# Mutating a nanobody against ribosomal protein mL53

The target is vertebrate large ribosomal subunit protein mL53: MAASAAQVVLKTVKSISVRFCPFESNVRATREFLYAVSSSRARSSNINCDVTVDVKHDKSEPVINIIFGDGDRLVMKGAHLTTGEMLSAFNSRCIAKNQKVEEGTKK

The starting nanobody, numbered sequentially rather than by an antibody scheme: QLQLVESGGGLVQAGGSLRLSCTASGSTSDMGWFRQGPGKEREFVAVILHGNSYLYYVDSVKGRFTISRDNAKNTLYLQMNSLKSEDTAVYYCAAVSLSDNDKSYWGKGTRVTVSS

Computed backbone of the complex, before any changes:
Amino acid sequence: MAASAAQVVLKTVKSISVRFCPFESNVRATREFLYAVSSSRARSSNINCDVTVDVKHDKSEPVINIIFGDGDRLVMKGAHLTTGEMLSAFNSRCIAKNQKVEEGTKK
Amino acid sequence: QLQLVESGGGLVQAGGSLRLSCTASGSTSDMGWFRQGPGKEREFVAVILHGNSYLYYVDSVKGRFTISRDNAKNTLYLQMNSLKSEDTAVYYCAAVSLSDNDKSYWGKGTRVTVSS
């Protein structure tokens, strides 16, 4: 079963910052991504992950910035990505980083 | 098509309060308030994102205005306290329609006049 919005896990994520113009036409994927990472299931997976939103009305394109616990960054420019592409890019990194954490804690 | 009907505008003295309402004819996700003062461009005032997960305000109204929504009534509210003459504007409701491919809709506005 592939990763999806319902399986978002924020264990390895330090912060997520979403900048967008909510009432413009190019923001559906960004809105859906924000919903997925803000769900109660996602939040409960890491109560220390800081999710913030910077609301604009200047027709600027949406930008999502993610900082992982290990210091890596992911920047997604949401005007040119589908929801599936955004979730795939995010979830694949989360899975890889969680595997490193699990390998580091095995006896 | 989603229809948005604002109400609650009027004339009020500086320091006073008004509560604006906006009723939507259908299901919405994000909703917000904008305003356009005399001779000015329409500006953002406040928004509720993701079913009340985020409330965001323009700096000039923080601490004075409170946005809220009642999903059972499909109604968005703006409680405006400590009103200033600079708040004089036509206030517009905006909403994203869930049933119309996330298209944004706008109301016709309600006028707020703050006298000194």

Every structure and change in binding here is a computed prediction, unconfirmed by measurement.

1. Applied to the starting binder, our first baseline, H50→F + A94→W + A95→W is predicted to be highly detrimental to binding. Binder H50 had hydrogen-bonded to the backbone of target Y35, and A94 had rested against target F23. The variant cannot be placed reliably on the target. Two adjacent tryptophans may be too bulky, but no single mutation can be blamed.

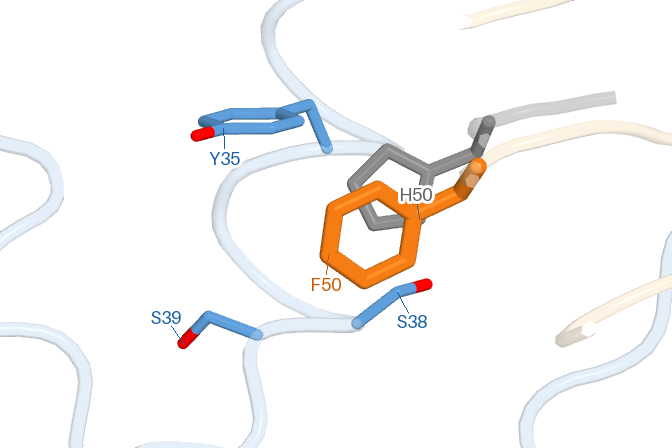
H50→F beside target Y35, S38 and S39, with the old side chain gray, the new one orange and target residues blue. Throughout, dashed lines are the polar contacts of just the one model drawn; the discussion ignores those that don't recur across predictions.

2. As a result of Y56→R, predicted affinity is gained. The arginine keeps tyrosine's contact with target V55 and adds a hydrogen bond to the backbone of target V53, while binder H50 gains a backbone hydrogen bond to target Y35. A long side chain tipped with hydrogen-bond donors plausibly suits this strand. The variant becomes the baseline.

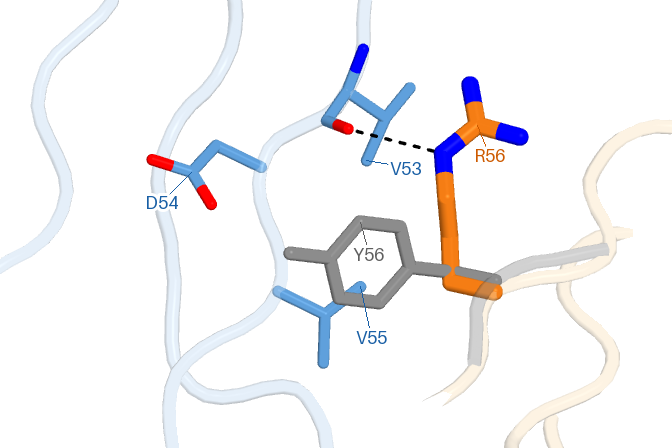
Y56→R beside target V53, D54 and V55.

3. For binding to the target, Y54→I is predicted to be about neutral. The tyrosine touched target L34, S38, V51 and V53 and hydrogen-bonded to S38, whereas isoleucine reaches only L34. Gains elsewhere, including a salt bridge from binder D102 to target R28, may offset the loss. The baseline keeps Y54.

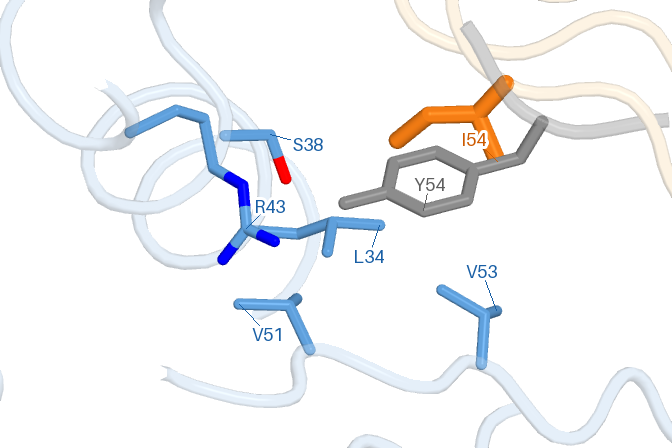
Y54→I with target L34, S38, V51 and V53.

4. The S29→L + G51→A + S104→T variant is expected to bind more strongly. L29 lies against target R31, which serine only grazed, and A51 puts a methyl group against target L34 and Y35, where glycine had no lasting contact. T104 preserves the hydrogen bond to the backbone of target F23. Added nonpolar contact with the helix is a likely reason, though the credit cannot be divided. All three mutations are carried forward.

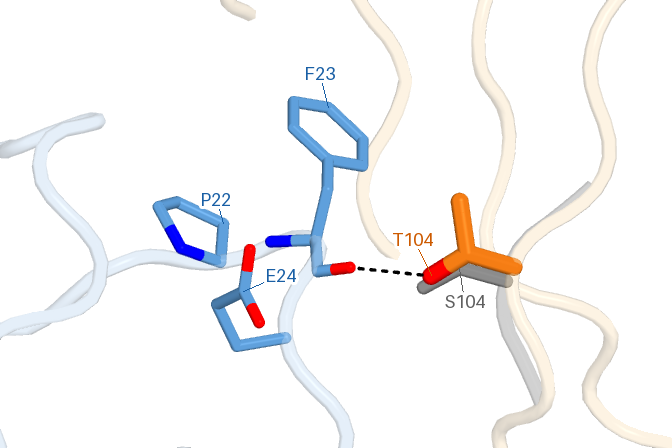
S104→T beside target P22, F23 and E24.

5. The thing to know about V47→W + H50→V + T104→L is that it greatly weakens the modelled interaction. W47 touches more of the target than valine did, but binder L49 loses target F20 and P22, as if crowded out. V50 still meets target Y35, while L104 lacks the hydroxyl that bonded to the backbone of target F23. The baseline is unchanged.

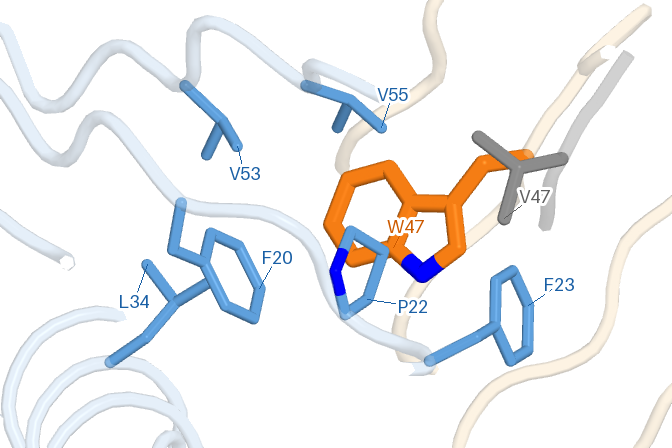
V47→W among target P22, F23, L34, V53 and V55.

6. Applied to this binder, N52→L is predicted to be detrimental to binding. Leucine settles against target S38, which asparagine only brushed, but binder L29 and D30 lose their packing against target R31, and A51 loses target L34. The new contact seems to come at the expense of the fit along the helix, and N52 stays.

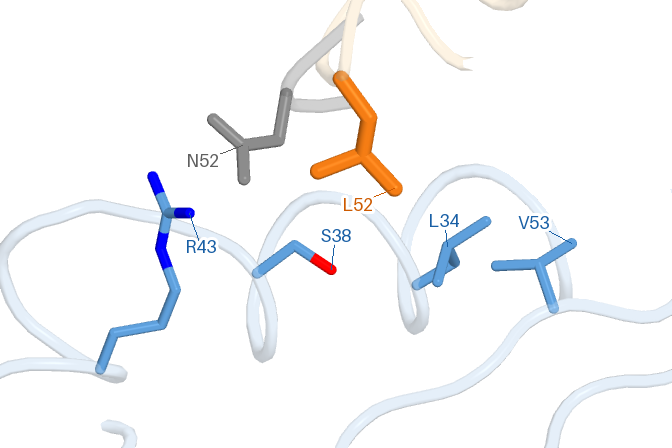
N52→L near target L34, S38 and R43.

7. As a result of L49→Q, much of the predicted affinity is lost. Leucine sat in a hydrophobic patch formed by target F20, P22 and V53. Glutamine leaves it to hydrogen-bond with target Y35, and binder H50 and A51 lose their packing on the helix. This single mutation suggests that a hydrogen bond is a poor trade for filling the patch. L49 is retained.

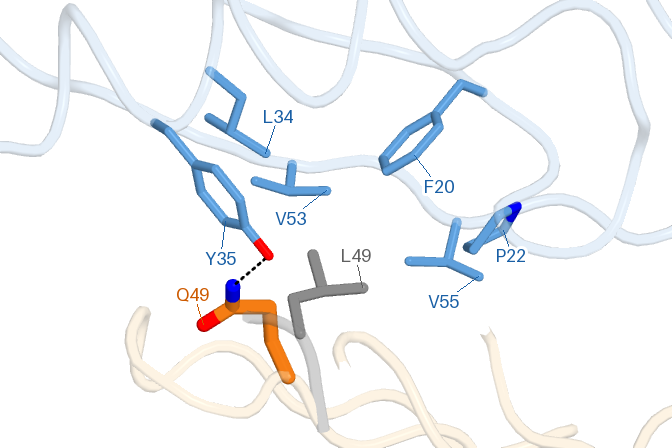
L49→Q with target F20, P22, Y35 and V53.

8. For binding to the target, L29→Y + D30→N + N52→S + T104→L is computed to be very harmful. No dependable complex emerges, so the new contacts are unknown. The mutations do remove the charge behind D30's salt bridge to target R31 and the hydroxyl of T104 beside target F23, either of which could matter. None is kept.

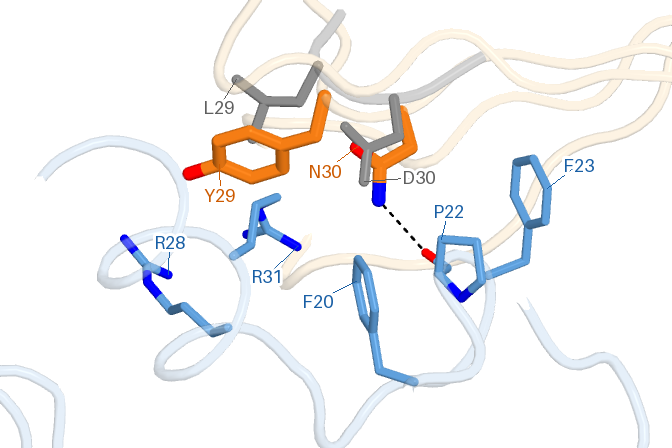
D30→N and L29→Y with target P22, F23, R28 and R31.

9. The S53→G + N101→G + D102→Y variant is expected to bind far less strongly. Binder positions 53 and 101 have little contact with the target before or after. Y102 stays against target R28 and hydrogen-bonds to target E32, but gives up aspartate's salt bridge to R31. The lost charge may be costly, and two new glycines may also loosen the binder's loops. The baseline stands.

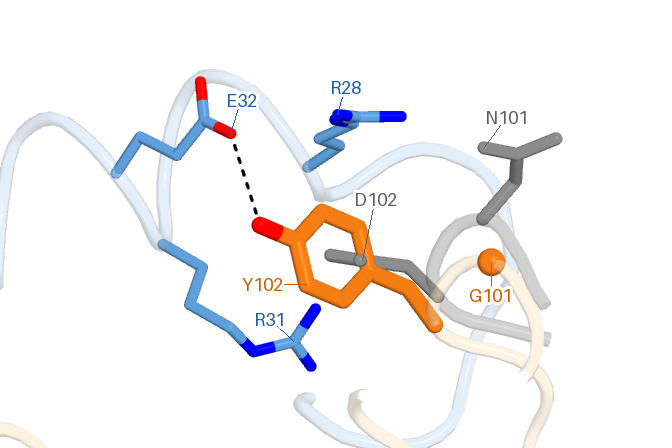
D102→Y and N101→G near target R28, R31 and E32.

10. The thing to know about L49→F + N52→S + R56→I is that it weakens the predicted interaction. F49 keeps leucine's partners and adds target L34 and V55, I56 touches target V53 as well as V55, and S52 remains peripheral. Meanwhile, binder L29, D30 and F44 lose target R31, P22 and H57, respectively. Extra local packing may be disturbing the wider fit, and the variant is dropped.

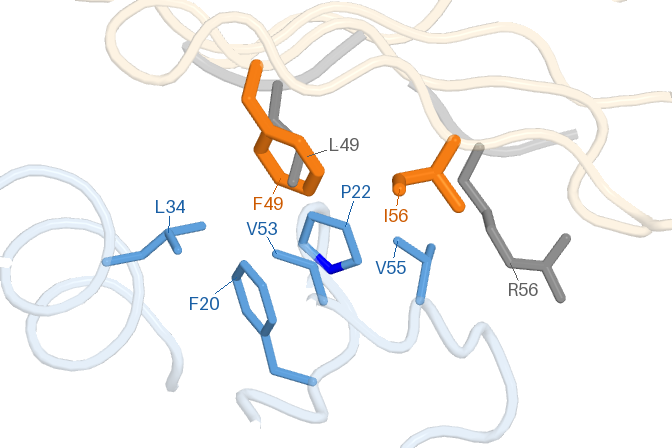
L49→F and R56→I with target F20, P22, L34, V53 and V55.

11. Applied to this binder, V47→W + A51→V + D102→E is predicted to be detrimental to binding. As in variant 5, W47 spreads across the hydrophobic surface while binder L49 loses target F20 and P22. V51 fails to keep alanine's contacts with target L34 and Y35. E102 forms salt bridges to both target R28 and R31, but also lies near the like charge of E32. These mutations are set aside.

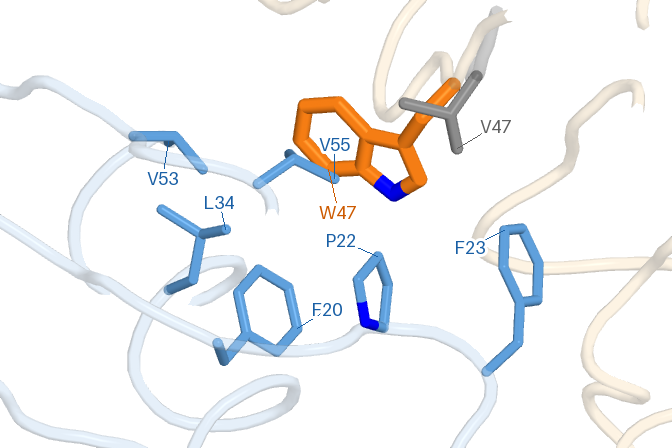
V47→W with target F20, P22, F23, L34 and V55.

12. As a result of T28→V + A51→P + T104→A, predicted affinity falls sharply. Binder position 28 has no stable target contact in either form. P51 loses alanine's hold on target L34 and Y35, and its rigid ring may reshape the loop. A104 still touches target F23 but loses the hydrogen bond to its backbone. Either loss could contribute, and the baseline remains.

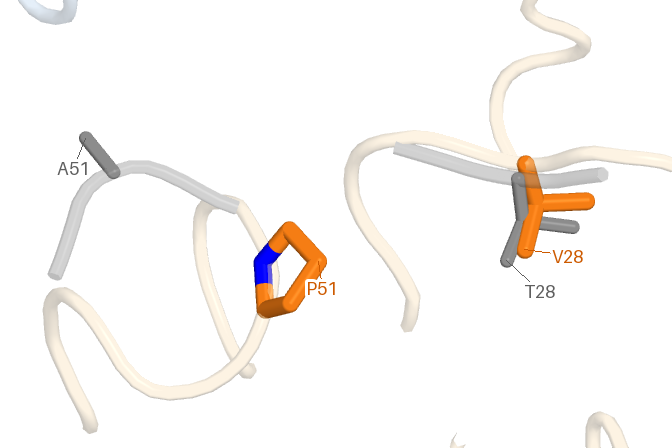
A51→P and T28→V, with the old binder laid onto the new pose and no target residue near enough to draw.

13. For binding to the target, L29→Y + M31→G + A94→M is predicted to be very harmful. The contacts do not explain why: Y29 still meets target R31, M94 still meets target F23, and binder position 31 only skims F23 either way. Replacing methionine with glycine might remove internal support from the nanobody, but that is a guess. Nothing is carried forward.

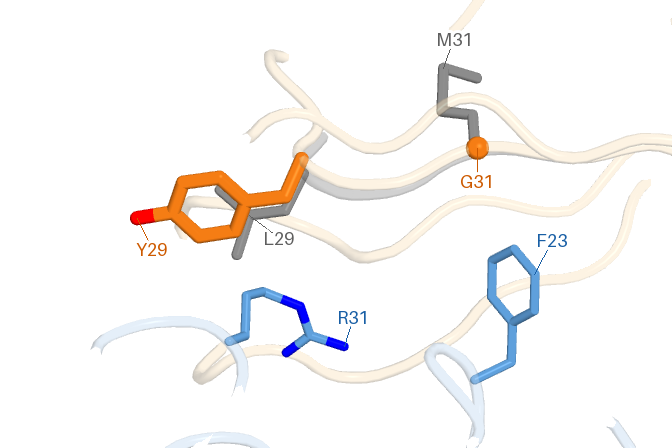
L29→Y and M31→G near target F23 and R31.

14. The D30→S + G32→A + L49→D + A94→S variant is expected to bind far less strongly. Its position on the target is too uncertain to read contacts from. Judging by the baseline, S30 would forfeit the salt bridge to target R31, and D49 would bring a charge into the oily patch at target F20, P22 and V53. G32 and A94 both lie near target F23, so changing them may also count. The baseline holds.

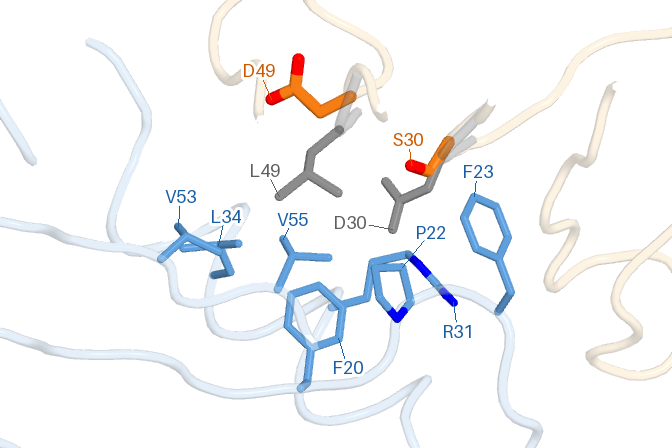
D30→S and L49→D laid onto the earlier design's pose, with target F20, P22, R31 and V53.

15. The thing to know about L55→A + R56→Y + L98→R + N101→G is that it strengthens the modelled interaction. The restored Y56 covers target V53 and V55, whereas R56 in this baseline touches only V55 and no longer shows its hydrogen bond from variant 2. Binder F44 gains target V55, though Y54 loses its packing on target S38 and V53. A55, R98 and G101 have little or no target contact, so any contribution from them is probably indirect. All four mutations enter the baseline, with none isolated as the cause.

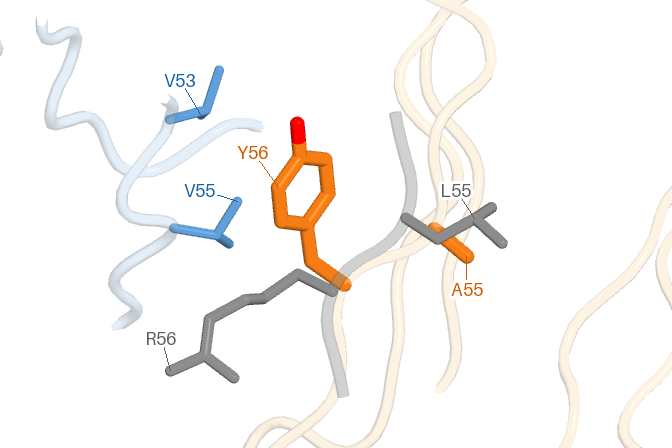
R56→Y and L55→A beside target V53 and V55.

16. Applied to this binder, G32→S is predicted to be detrimental to binding. Glycine scarcely reached target F23, while serine presses against it, with no other evident change in contacts. The space left by glycine's missing side chain may be room that the phenyl ring needs. G32 stays.

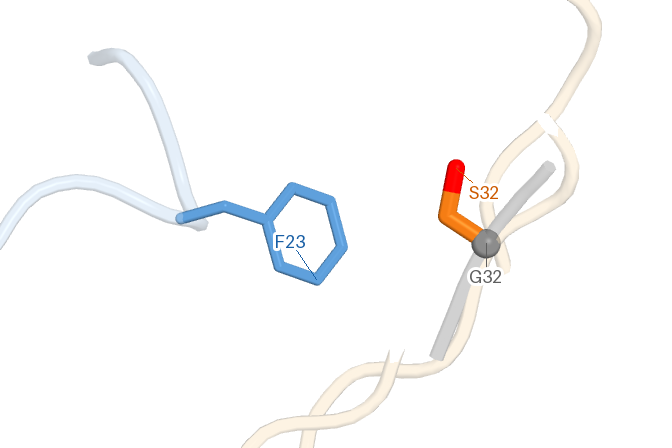
G32→S beside target F23.

17. As a result of L29→N + V47→F + Y56→V, a great deal of predicted affinity is lost. N29 nearly lets go of target R31, and F47 trades target V55 for P22, while V56 keeps tyrosine's partners. Binder L49 loses target F20, as it did with W47, which again hints that an aromatic residue at 47 crowds its neighbour. The variant is discarded.

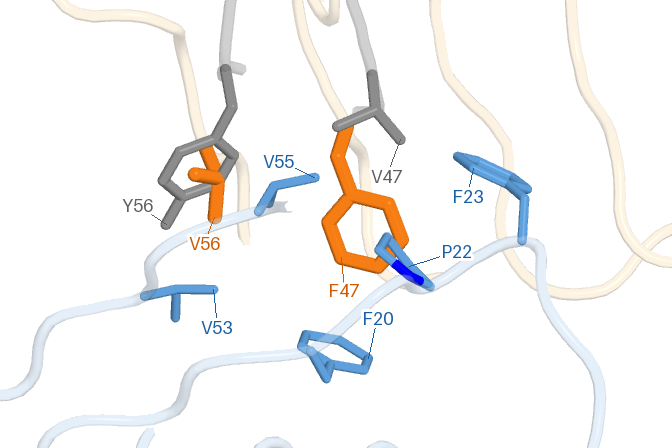
V47→F and Y56→V with target F20, P22, F23, V53 and V55.

18. For binding to the target, G32→V is computed to be very harmful. Valine contacts target F23 and the binder shifts, separating its L29, D30 and F44 from target R31, P22 and H57, respectively. New contacts elsewhere apparently fail to compensate. Since branched, nonpolar valine costs more than small, polar serine, size looks like the problem here. The baseline keeps its glycine.

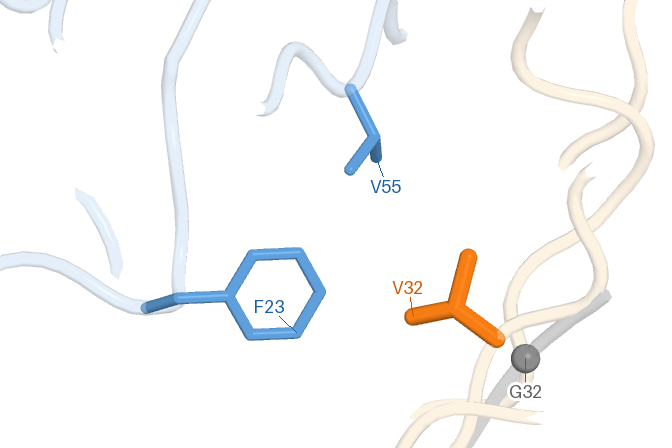
G32→V near target F23 and V55, with the old binder laid onto the new pose.

19. The A51→S + A94→V + V96→F variant is expected to bind far less strongly. All three positions keep their partners, and S51 adds a hydrogen bond to the backbone of target R31. However, binder D30 loses packing against target P22 and R31, and L49 loses target V53. Enlarging two side chains that meet target F23 may overfill the space around it. The variant is not adopted.

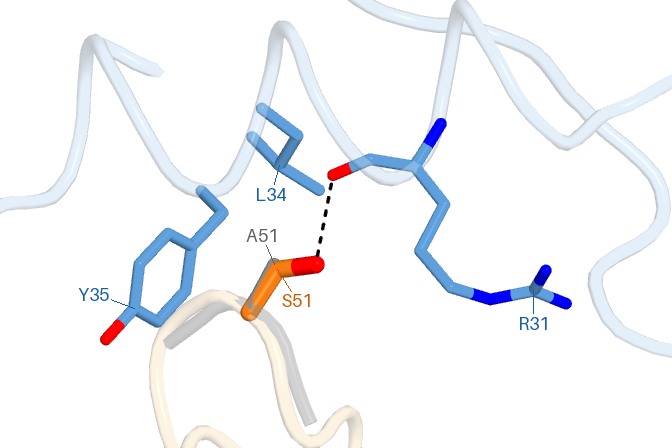
A51→S beside target R31, L34 and Y35.

The best design is variant 15, predicted to bind far better than the starting nanobody and modelled with a confident interface. It carries S29→L + G51→A + L55→A + L98→R + N101→G + S104→T, with position 56 back at its original tyrosine.

Its sequence is: QLQLVESGGGLVQAGGSLRLSCTASGSTLDMGWFRQGPGKEREFVAVILHANSYAYYVDSVKGRFTISRDNAKNTLYLQMNSLKSEDTAVYYCAAVSRSDGDKTYWGKGTRVTVSS

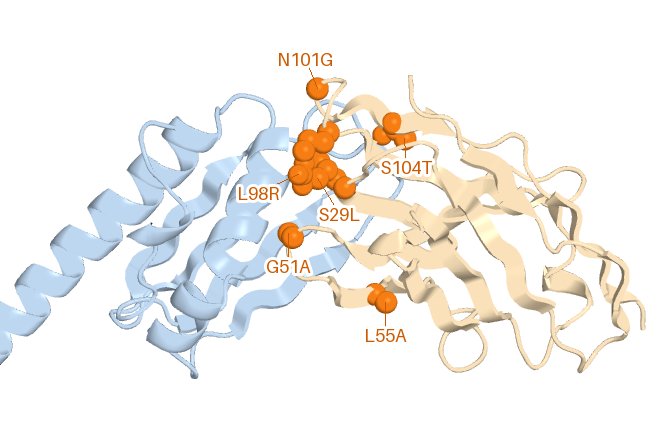
The whole final complex, with the target pale blue, the binder pale orange and side chains that differ from the start as orange spheres.

So what does mL53 want from a binder? The predictions favor a snug, uncrowded seat for target F23, built from binder D30, F34, V47, A94, V96 and T104. Glycine at binder position 32 is preferred over both replacements tried, and the combined mutations point toward keeping 47, 94 and 96 small. At 104, serine or threonine supplies a hydrogen bond to the target backbone.

Next to that seat, the predictions favor hydrophobic coverage: binder L49 on target F20, P22 and V53, and binder F44 on target V55 and H57. Binder position 56 can meet the strand with tyrosine or arginine, each of which figures in an improvement. Along the target helix, the favored arrangement puts binder L29 against R31, H50 against Y35, and a small A51 against L34 and Y35, while acidic D30 and D102 pair with the charge of target R31.

The changes to avoid, on these predictions, are a polar residue at binder position 49, extra bulk around target F23 and, less certainly, loss of the acids or the hydroxyl at 104. A new contact is best judged alongside what happens to its neighbours, because several variants touch more of the target at the mutated position and are still predicted to bind less well.